Scientist: The target is a DUF551 domain-containing protein from Sphaerotilaceae, possibly just one domain of it: MNASNWTATADSLSPTGALVLVAGWNADTPNAELVYRAARLVNDDAATDEAGHAVEVWADDVHMEELTFTPTHWQPIQAPARRPS

The starting minibinder has 92 residues: SAALRRIVFEDPETDSVVTADVDDNRLTLRLRNAEGKKVVFRVEPDDPGVELSPAEMVAEVTERVRRARDPRSAAAVRFALRVLPELADRLR

A model of the two together, with the target as the first chain:
Amino acid sequence: MNASNWTATADSLSPTGALVLVAGWNADTPNAELVYRAARLVNDDAATDEAGHAVEVWADDVHMEELTFTPTHWQPIQAPARRPS
Amino acid sequence: SAALRRIVFEDPETDSVVTADVDDNRLTLRLRNAEGKKVVFRVEPDDPGVELSPAEMVAEVTERVRRARDPRSAAAVRFALRVLPELADRLR
Repeated sequence: MNASNWTATADSLSPTGALVLVAGWNADTPNAELVYRAARLVNDDAATDEAGHAVEVWADDVHMEELTFTPTHWQPIQAPARRPS
Repeated sequence: SAALRRIVFEDPETDSVVTADVDDNRLTLRLRNAEGKKVVFRVEPDDPGVELSPAEMVAEVTERVRRARDPRSAAAVRFALRVLPELADRLR
């Protein structure tokens, strides 16, 4: 139960559509705060790269709106165990 | 401290928006036109051991923006080329 389950987004991205926990800083200032959100990497129909290929964007889980910060790290969200009675 | 920077430029004349997200070895530049279409440029080193300075990242993305040919993004591209020198200054 240790250390870092965080994956840097620079190293790899989460699977498309998977619910993950993301983290990043909310500002480019000395007072920036580390922010965590449940989010998904999703295809944005209106976004492409310069070659015209679709790109993925980070969207929050609740409203499916693009995040207002750029995640630098992500990790899987582990569901709690469920026990039927 | 500069773990992450987000810099936004807005052109009210064309309703174009340029967003730059910069962290250690990565620059993502997003151009959005008045209709919400986005073109995304991502600059990062090919190899994990290579580092790019902010100036090198802005120079590379400027060249890629200059080569962009999507007519729906033309106004946003022109605006981006006007503001990229200021982005370079801010990242110094």

Where do they meet?

Colleague: The binder's fourth strand pairs with the target backbone at A46 and T48, and its first two strands reach target T70. Basic binder side chains meet the target's acidic D28, D44, E50 and E66. All structures and binding changes here are computed predictions rather than measurements.

Scientist: The first step is R42->K/R64->Y. Binder R42 has no steady contact, while R64, on the first helix, forms a salt bridge with target E50. Is this beneficial?

Colleague: No, it is predicted to be detrimental, so the parent sequence stays. The variant has no reliable pose, but tyrosine cannot supply the charge that pairs with E50, which may explain the loss.

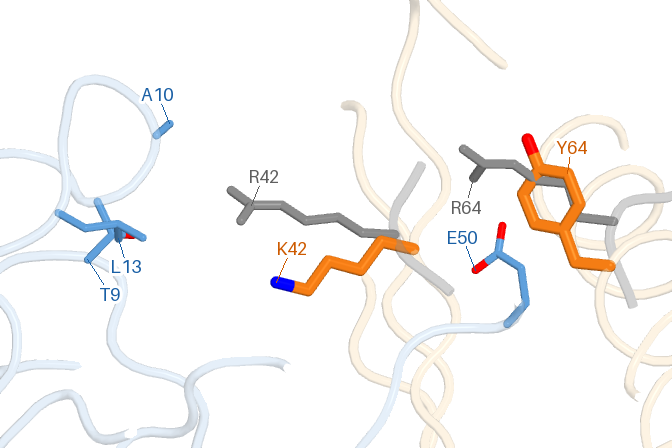
R64->Y and R42->K near target T9, A10, L13 and E50, with old side chains gray, new ones orange and target residues blue. Only one of the repeated predictions is pictured each time, with dashes for its possible hydrogen bonds; the text counts only contacts that most of the models share.

Scientist: In S1->V/D21->N, the binder's first residue grazes target D28, and D21, on the second strand, hydrogen-bonds to target T70. Is that bad news for binding?

Colleague: Neither good nor bad in the prediction, and it isn't adopted. Asparagine could still hydrogen-bond to threonine, though the placement is too uncertain to tell.

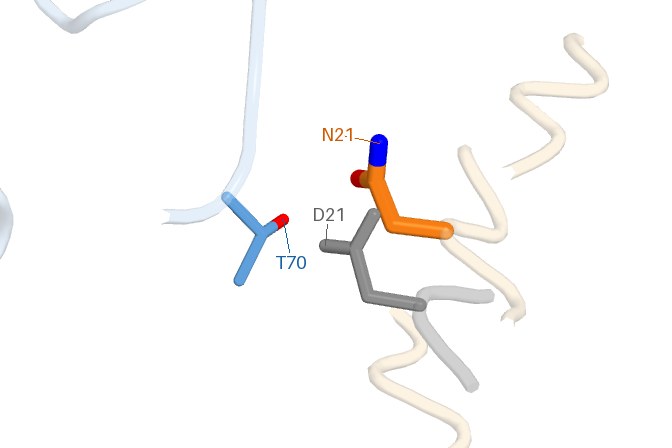
D21->N beside target T70.

Scientist: Consider R6->K/K38->E. On the binder's first strand, R6 hydrogen-bonds to target T70. On its fourth, K38 forms salt bridges with target D44 and E66, lies against A47 and makes backbone bonds to A46 and T48. Does affinity rise or fall?

Colleague: It is predicted to fall, so we keep the parent sequence. No dependable pose emerges. Glutamate between two target acids would likely be repelled, and the shorter lysine may contribute too.

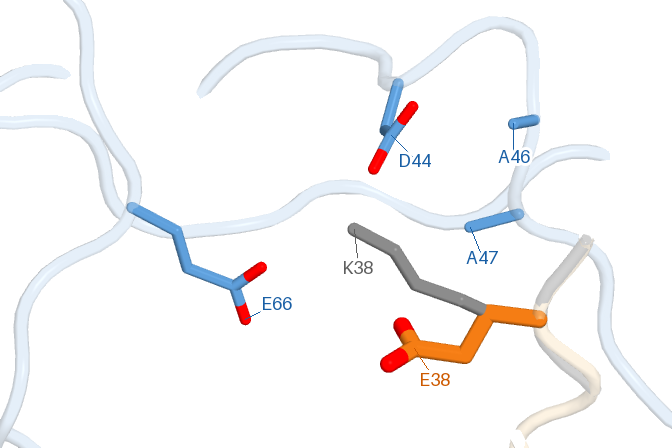
K38->E laid onto the earlier design's pose, with target D44, A46, A47 and E66.

Scientist: With V40->A/E44->R, binder V40 pairs its backbone with target T48 and rests against V55, while loop residue E44 has no lasting contact. Is the association less stable?

Colleague: Yes, it is modelled as less stable, and the pair is dropped. The geometry is unresolved, but alanine offers V55 less nonpolar surface and favors strands less than valine does.

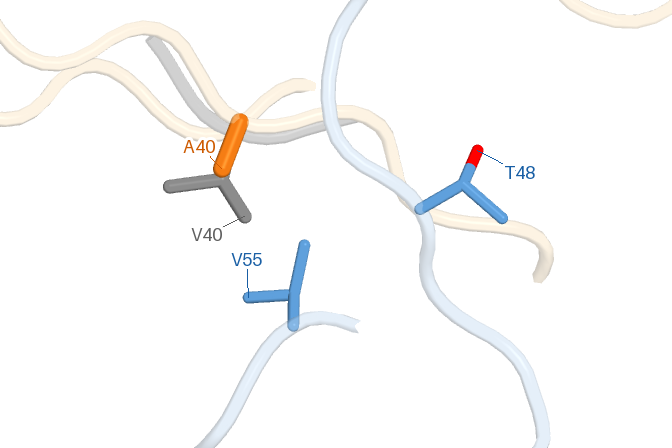
V40->A beside target T48 and V55.

Scientist: Next is L4->Y/R64->N. Binder L4, on the first strand, leans on target T70, and R64 pairs with target E50. Is this tolerated?

Colleague: No, predicted affinity is lost, and the parent sequence stands. Removing the charge opposite E50 is again a plausible cause, but with two changes and no trustworthy pose, neither can be singled out.

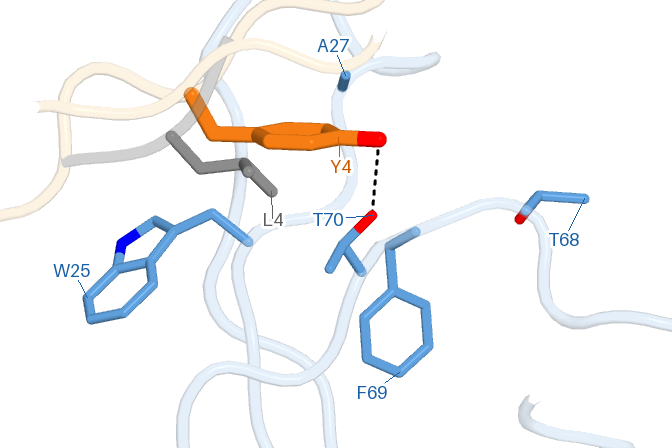
L4->Y among target W25, A27, T68, F69 and T70.

Scientist: Take R5->W/R26->W. Binder R5 lies against target D28 in a salt bridge, and R26, on the third strand, brushes target T9 and A10. Do the tryptophans help engagement?

Colleague: No, they are predicted to be inconsequential and aren't kept. Their placement is unclear, but the D28 salt bridge may be dispensable.

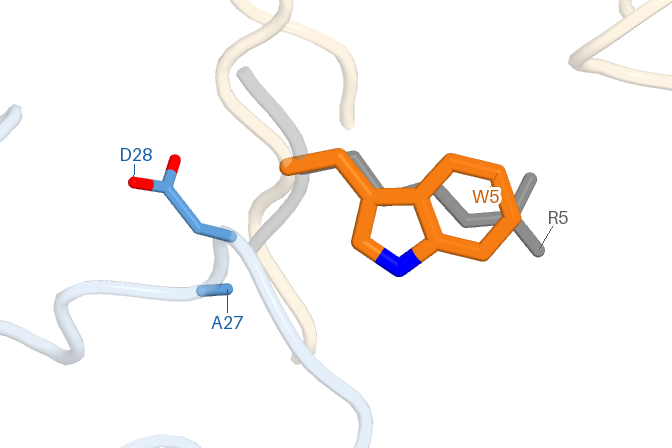
R5->W beside target A27 and D28.

Scientist: In L4->Y/A68->F, binder L4 touches target T70, and A68, in a loop, has no steady partner. Is this bad news?

Colleague: No, it's good news for predicted binding, and this becomes the parent sequence. Y4 spreads across target W25, F69 and T70, while F68 settles against target E50. Both rings probably bury more surface, and Y4 has aromatic neighbors. The earlier loss with Y4 now looks more attributable to R64->N, although neither ring is tested alone.

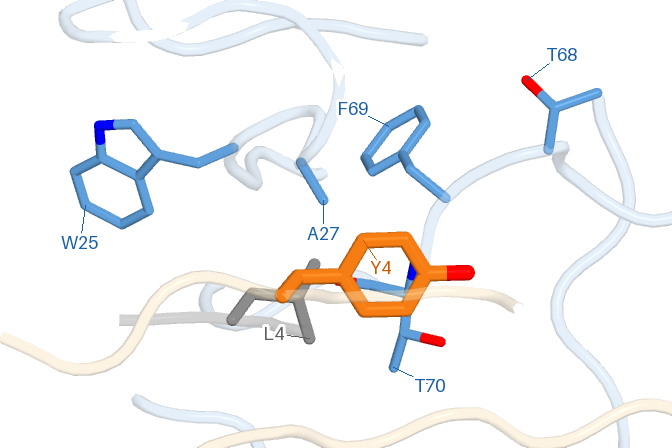
L4->Y among target W25, A27, T68, F69 and T70.

Scientist: Now assess R6->V/D23->E. In this parent sequence, R6 only skims target E66 through T70, and D23, on the second strand, grazes target T72. Gain or loss?

Colleague: A large predicted loss, so it is discarded. There is no convincing pose, and such light contacts don't explain the size of the drop. Losing a long, positive side chain near E66 is one possibility.

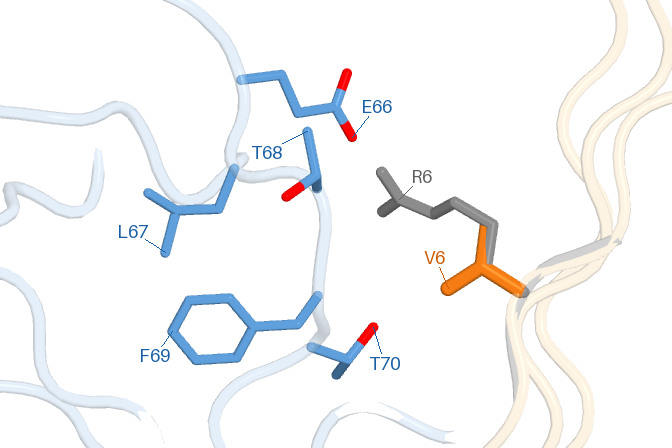
R6->V laid onto the earlier design's pose, with target E66, L67, T68, F69 and T70.

Scientist: For A2->Y/R67->E, neither A2 in the binder's opening loop nor R67 on its first helix holds a steady contact. Does the association weaken?

Colleague: No, it is predicted to become more stable, and both substitutions carry forward. Y2 contacts target A8 and H73, with a backbone hydrogen bond to T72. Binder Y4 gains a backbone bond to target W25 and packing with N26, and R5 forms a salt bridge with target D28. A better-seated N-terminus is the likely reason, though E67, still without a steady contact, could act indirectly.

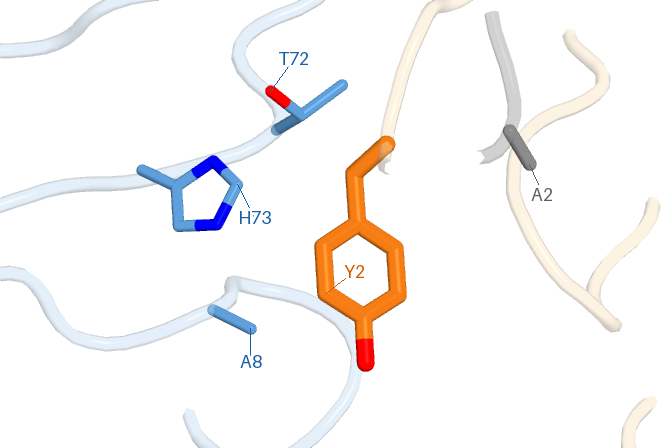
A2->Y with target A8, T72 and H73, the old binder laid onto the new pose.

Scientist: What about R5->Y/K37->I? Binder R5 lies along target A27 and D28, keeping that salt bridge, and K37, on the fourth strand, brushes target A46 and T48. Is the pair tolerated?

Colleague: No, computed affinity drops, and the parent sequence stays. Y5 merely grazes A27, and I37 grazes A46. Binder Y4 also loses its packing with target G24 and N26 and its backbone bond to W25. That loosening may matter more than the charge, since tryptophan at position 5 brought no clear loss.

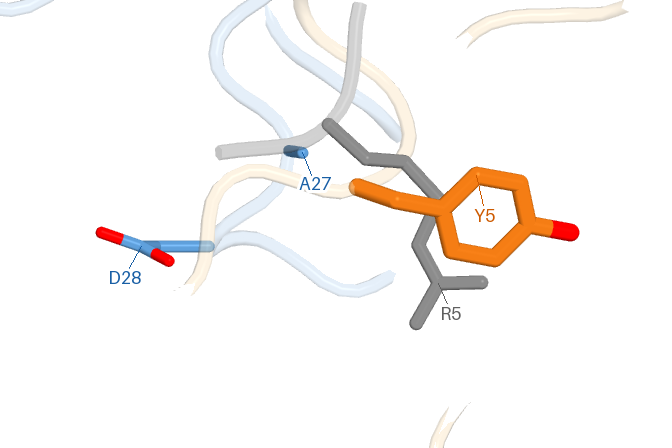
R5->Y beside target A27 and D28.

Scientist: Then G36->V/R64->L. Binder G36, on the fourth strand, scarcely reaches target A46, and R64 pairs with target E50. Is that beneficial?

Colleague: No, it is predicted to be highly detrimental and isn't retained. The binder can't be placed reliably. Leucine cannot pair with E50, and valine may strain a backbone suited to glycine.

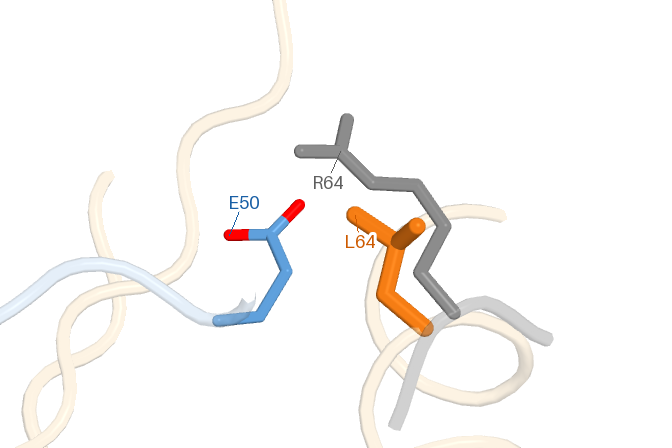
R64->L opposite target E50.

Scientist: In K38->I/R64->N, binder K38 has its salt bridge to target D44, packing with A47 and backbone bonds to A46 and T48, while R64 meets target E50. Is this bad news?

Colleague: Yes, very bad news for predicted binding, so the parent sequence holds. No firm pose results. Isoleucine could keep the backbone bonds, but the pair removes two positive charges facing target acids, which probably accounts for the drop.

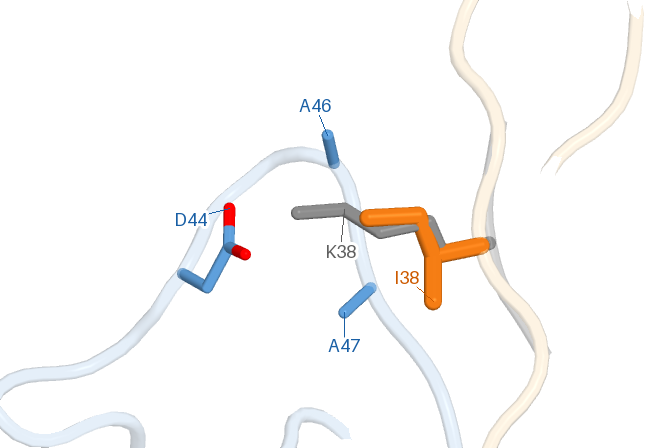
K38->I near target D44, A46 and A47.

Scientist: Assess R5->L/F68->Y. Binder R5 contacts target A27 and forms the D28 salt bridge, and F68 rests on target E50. Is affinity gained or lost?

Colleague: Likely neither; predicted affinity holds, and the pair isn't adopted. L5 still lies against D28, and Y68 against E50. Packing seems sufficient at both places, with little apparent need for the charge or benefit from the hydroxyl.

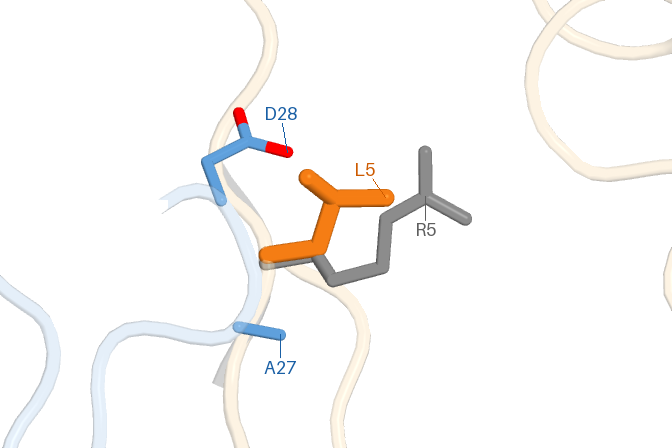
R5->L beside target A27 and D28.

Scientist: On the binder's fourth strand we have V39->K/R42->H. V39 touches target E50, and R42 has no steady partner. Does this destabilize the association?

Colleague: Yes, it is modelled as less stable and is set aside. K39 touches E50 and hydrogen-bonds to the backbone of target D49, while H42 brushes both. Binder Y4, R6 and V40 gain contacts with target T70, E66 and T48, respectively. However, Y4 loses its backbone bonds to target W25 and A27 and its packing with G24, which may outweigh those gains.

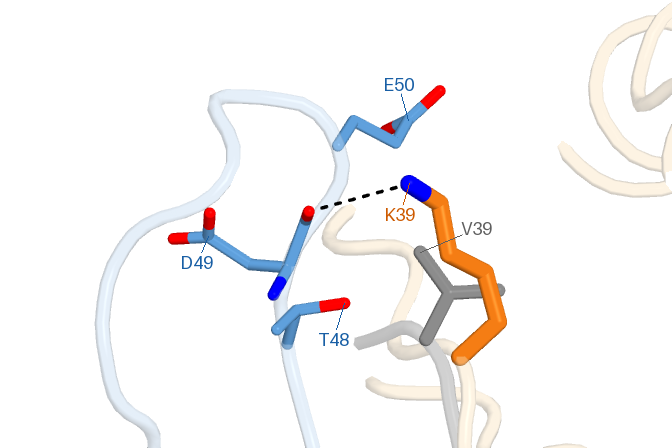
V39->K beside target T48, D49 and E50.

Scientist: With A3->L/D23->T, A3 in the binder's opening loop touches target A27, and D23 just reaches target T72. Is this tolerated without loss of affinity?

Colleague: Yes, and predicted affinity even improves greatly, giving a new parent sequence. L3 covers target W25 as well as A27, and T23 nestles against T72. Binder Y2 also gains packing and a backbone bond with W25. Leucine plausibly extends the nonpolar patch, while threonine suits a strand and is easier to bury than aspartate. Their separate shares are unknown.

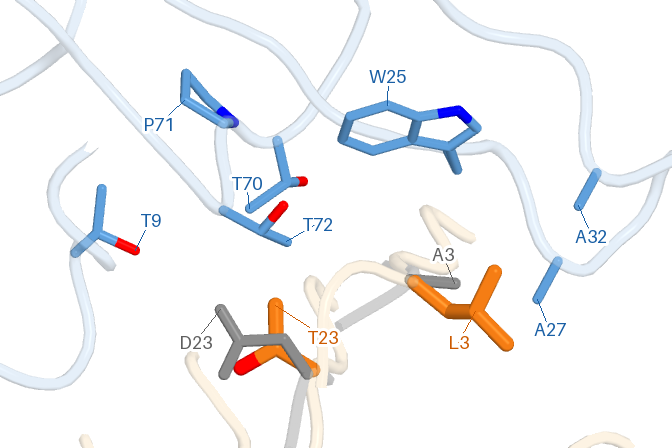
A3->L and D23->T with target W25, A27, T70 and T72 among the surrounding residues.

Scientist: Consider L3->I/Y4->H. Binder L3 covers target W25 and A27. Y4 contacts target G24, W25, N26, F69 and T70, with backbone bonds to W25 and A27. Does this benefit engagement?

Colleague: No, the prediction is strongly detrimental, so the parent sequence remains. I3 only grazes target A32, and H4 keeps just F69 and T70. Binder Y2 loses its backbone bonds to target W25 and T72, and R5 its packing with D28. Earlier branching at position 3 and a smaller, more polar ring at 4 may together unseat the segment.

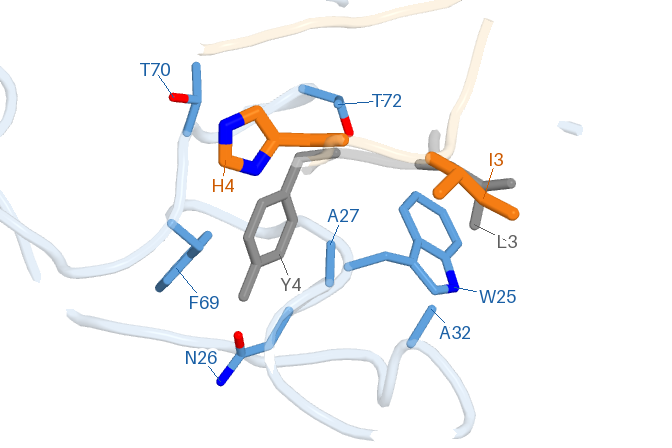
Y4->H and L3->I with target W25, N26, A27, A32, F69, T70 and T72.

Scientist: In Y2->M/R6->E, binder Y2 lies against target W25 and makes backbone bonds to W25 and T72. R6 hydrogen-bonds to the backbone of target L67 and runs along T68 and F69. Is this bad news?

Colleague: Yes, predicted binding suffers, and the pair is rejected. M2 keeps the T72 bond and touches target H73 but loses W25. E6 only skims target D28, T68 and T70. Methionine lacks a ring to set against tryptophan, and glutamate cannot donate arginine's hydrogen bond, so both may contribute.

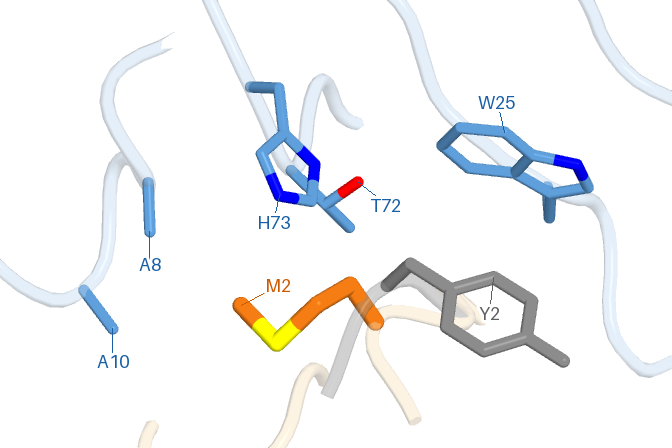
Y2->M with target A8, A10, W25, T72 and H73.

Scientist: Which design comes out best overall?

Colleague: The one carrying A2->Y/A3->L/L4->Y/D23->T/R67->E/A68->F, with a confidently modelled interface and far better predicted binding than the start: SYLYRRIVFEDPETDSVVTADVTDNRLTLRLRNAEGKKVVFRVEPDDPGVELSPAEMVAEVTERVREFRDPRSAAAVRFALRVLPELADRLR

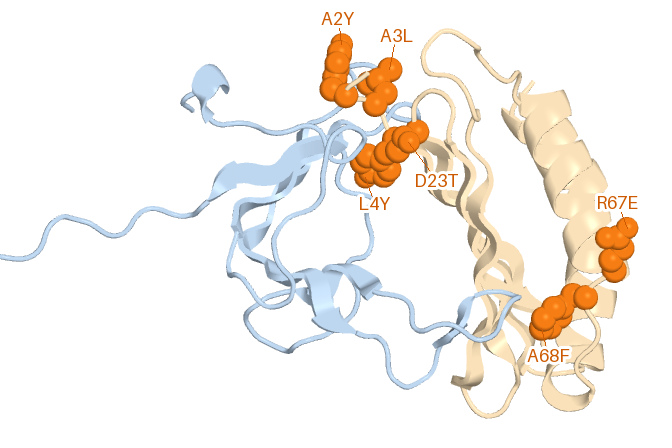
The final complex, with the target pale blue, the binder pale orange and side chains that differ from the start as orange spheres.

Scientist: What does this target want from a binder?

Colleague: The predictions favor large aromatic and nonpolar side chains around target W25, supplied by binder Y2, L3 and Y4, with backbone bonds to target W25 and A27. They also favor a compact, uncharged T23 against target T72 and an aromatic ring at binder position 68 against target E50. The binder's fourth strand stays paired with target A46 and T48, with V40 covering target V55.

Positive charge appears most useful at binder K38, facing target D44 and E66, and R64, facing target E50. Binder R6 also looks worth keeping, whereas position 5 accepts leucine. Because substitutions always come in pairs, these assignments are inferences. The predictions argue against replacing R6, K38 or R64, shrinking V40, or adding contacts elsewhere at the cost of Y4's hold on the target backbone.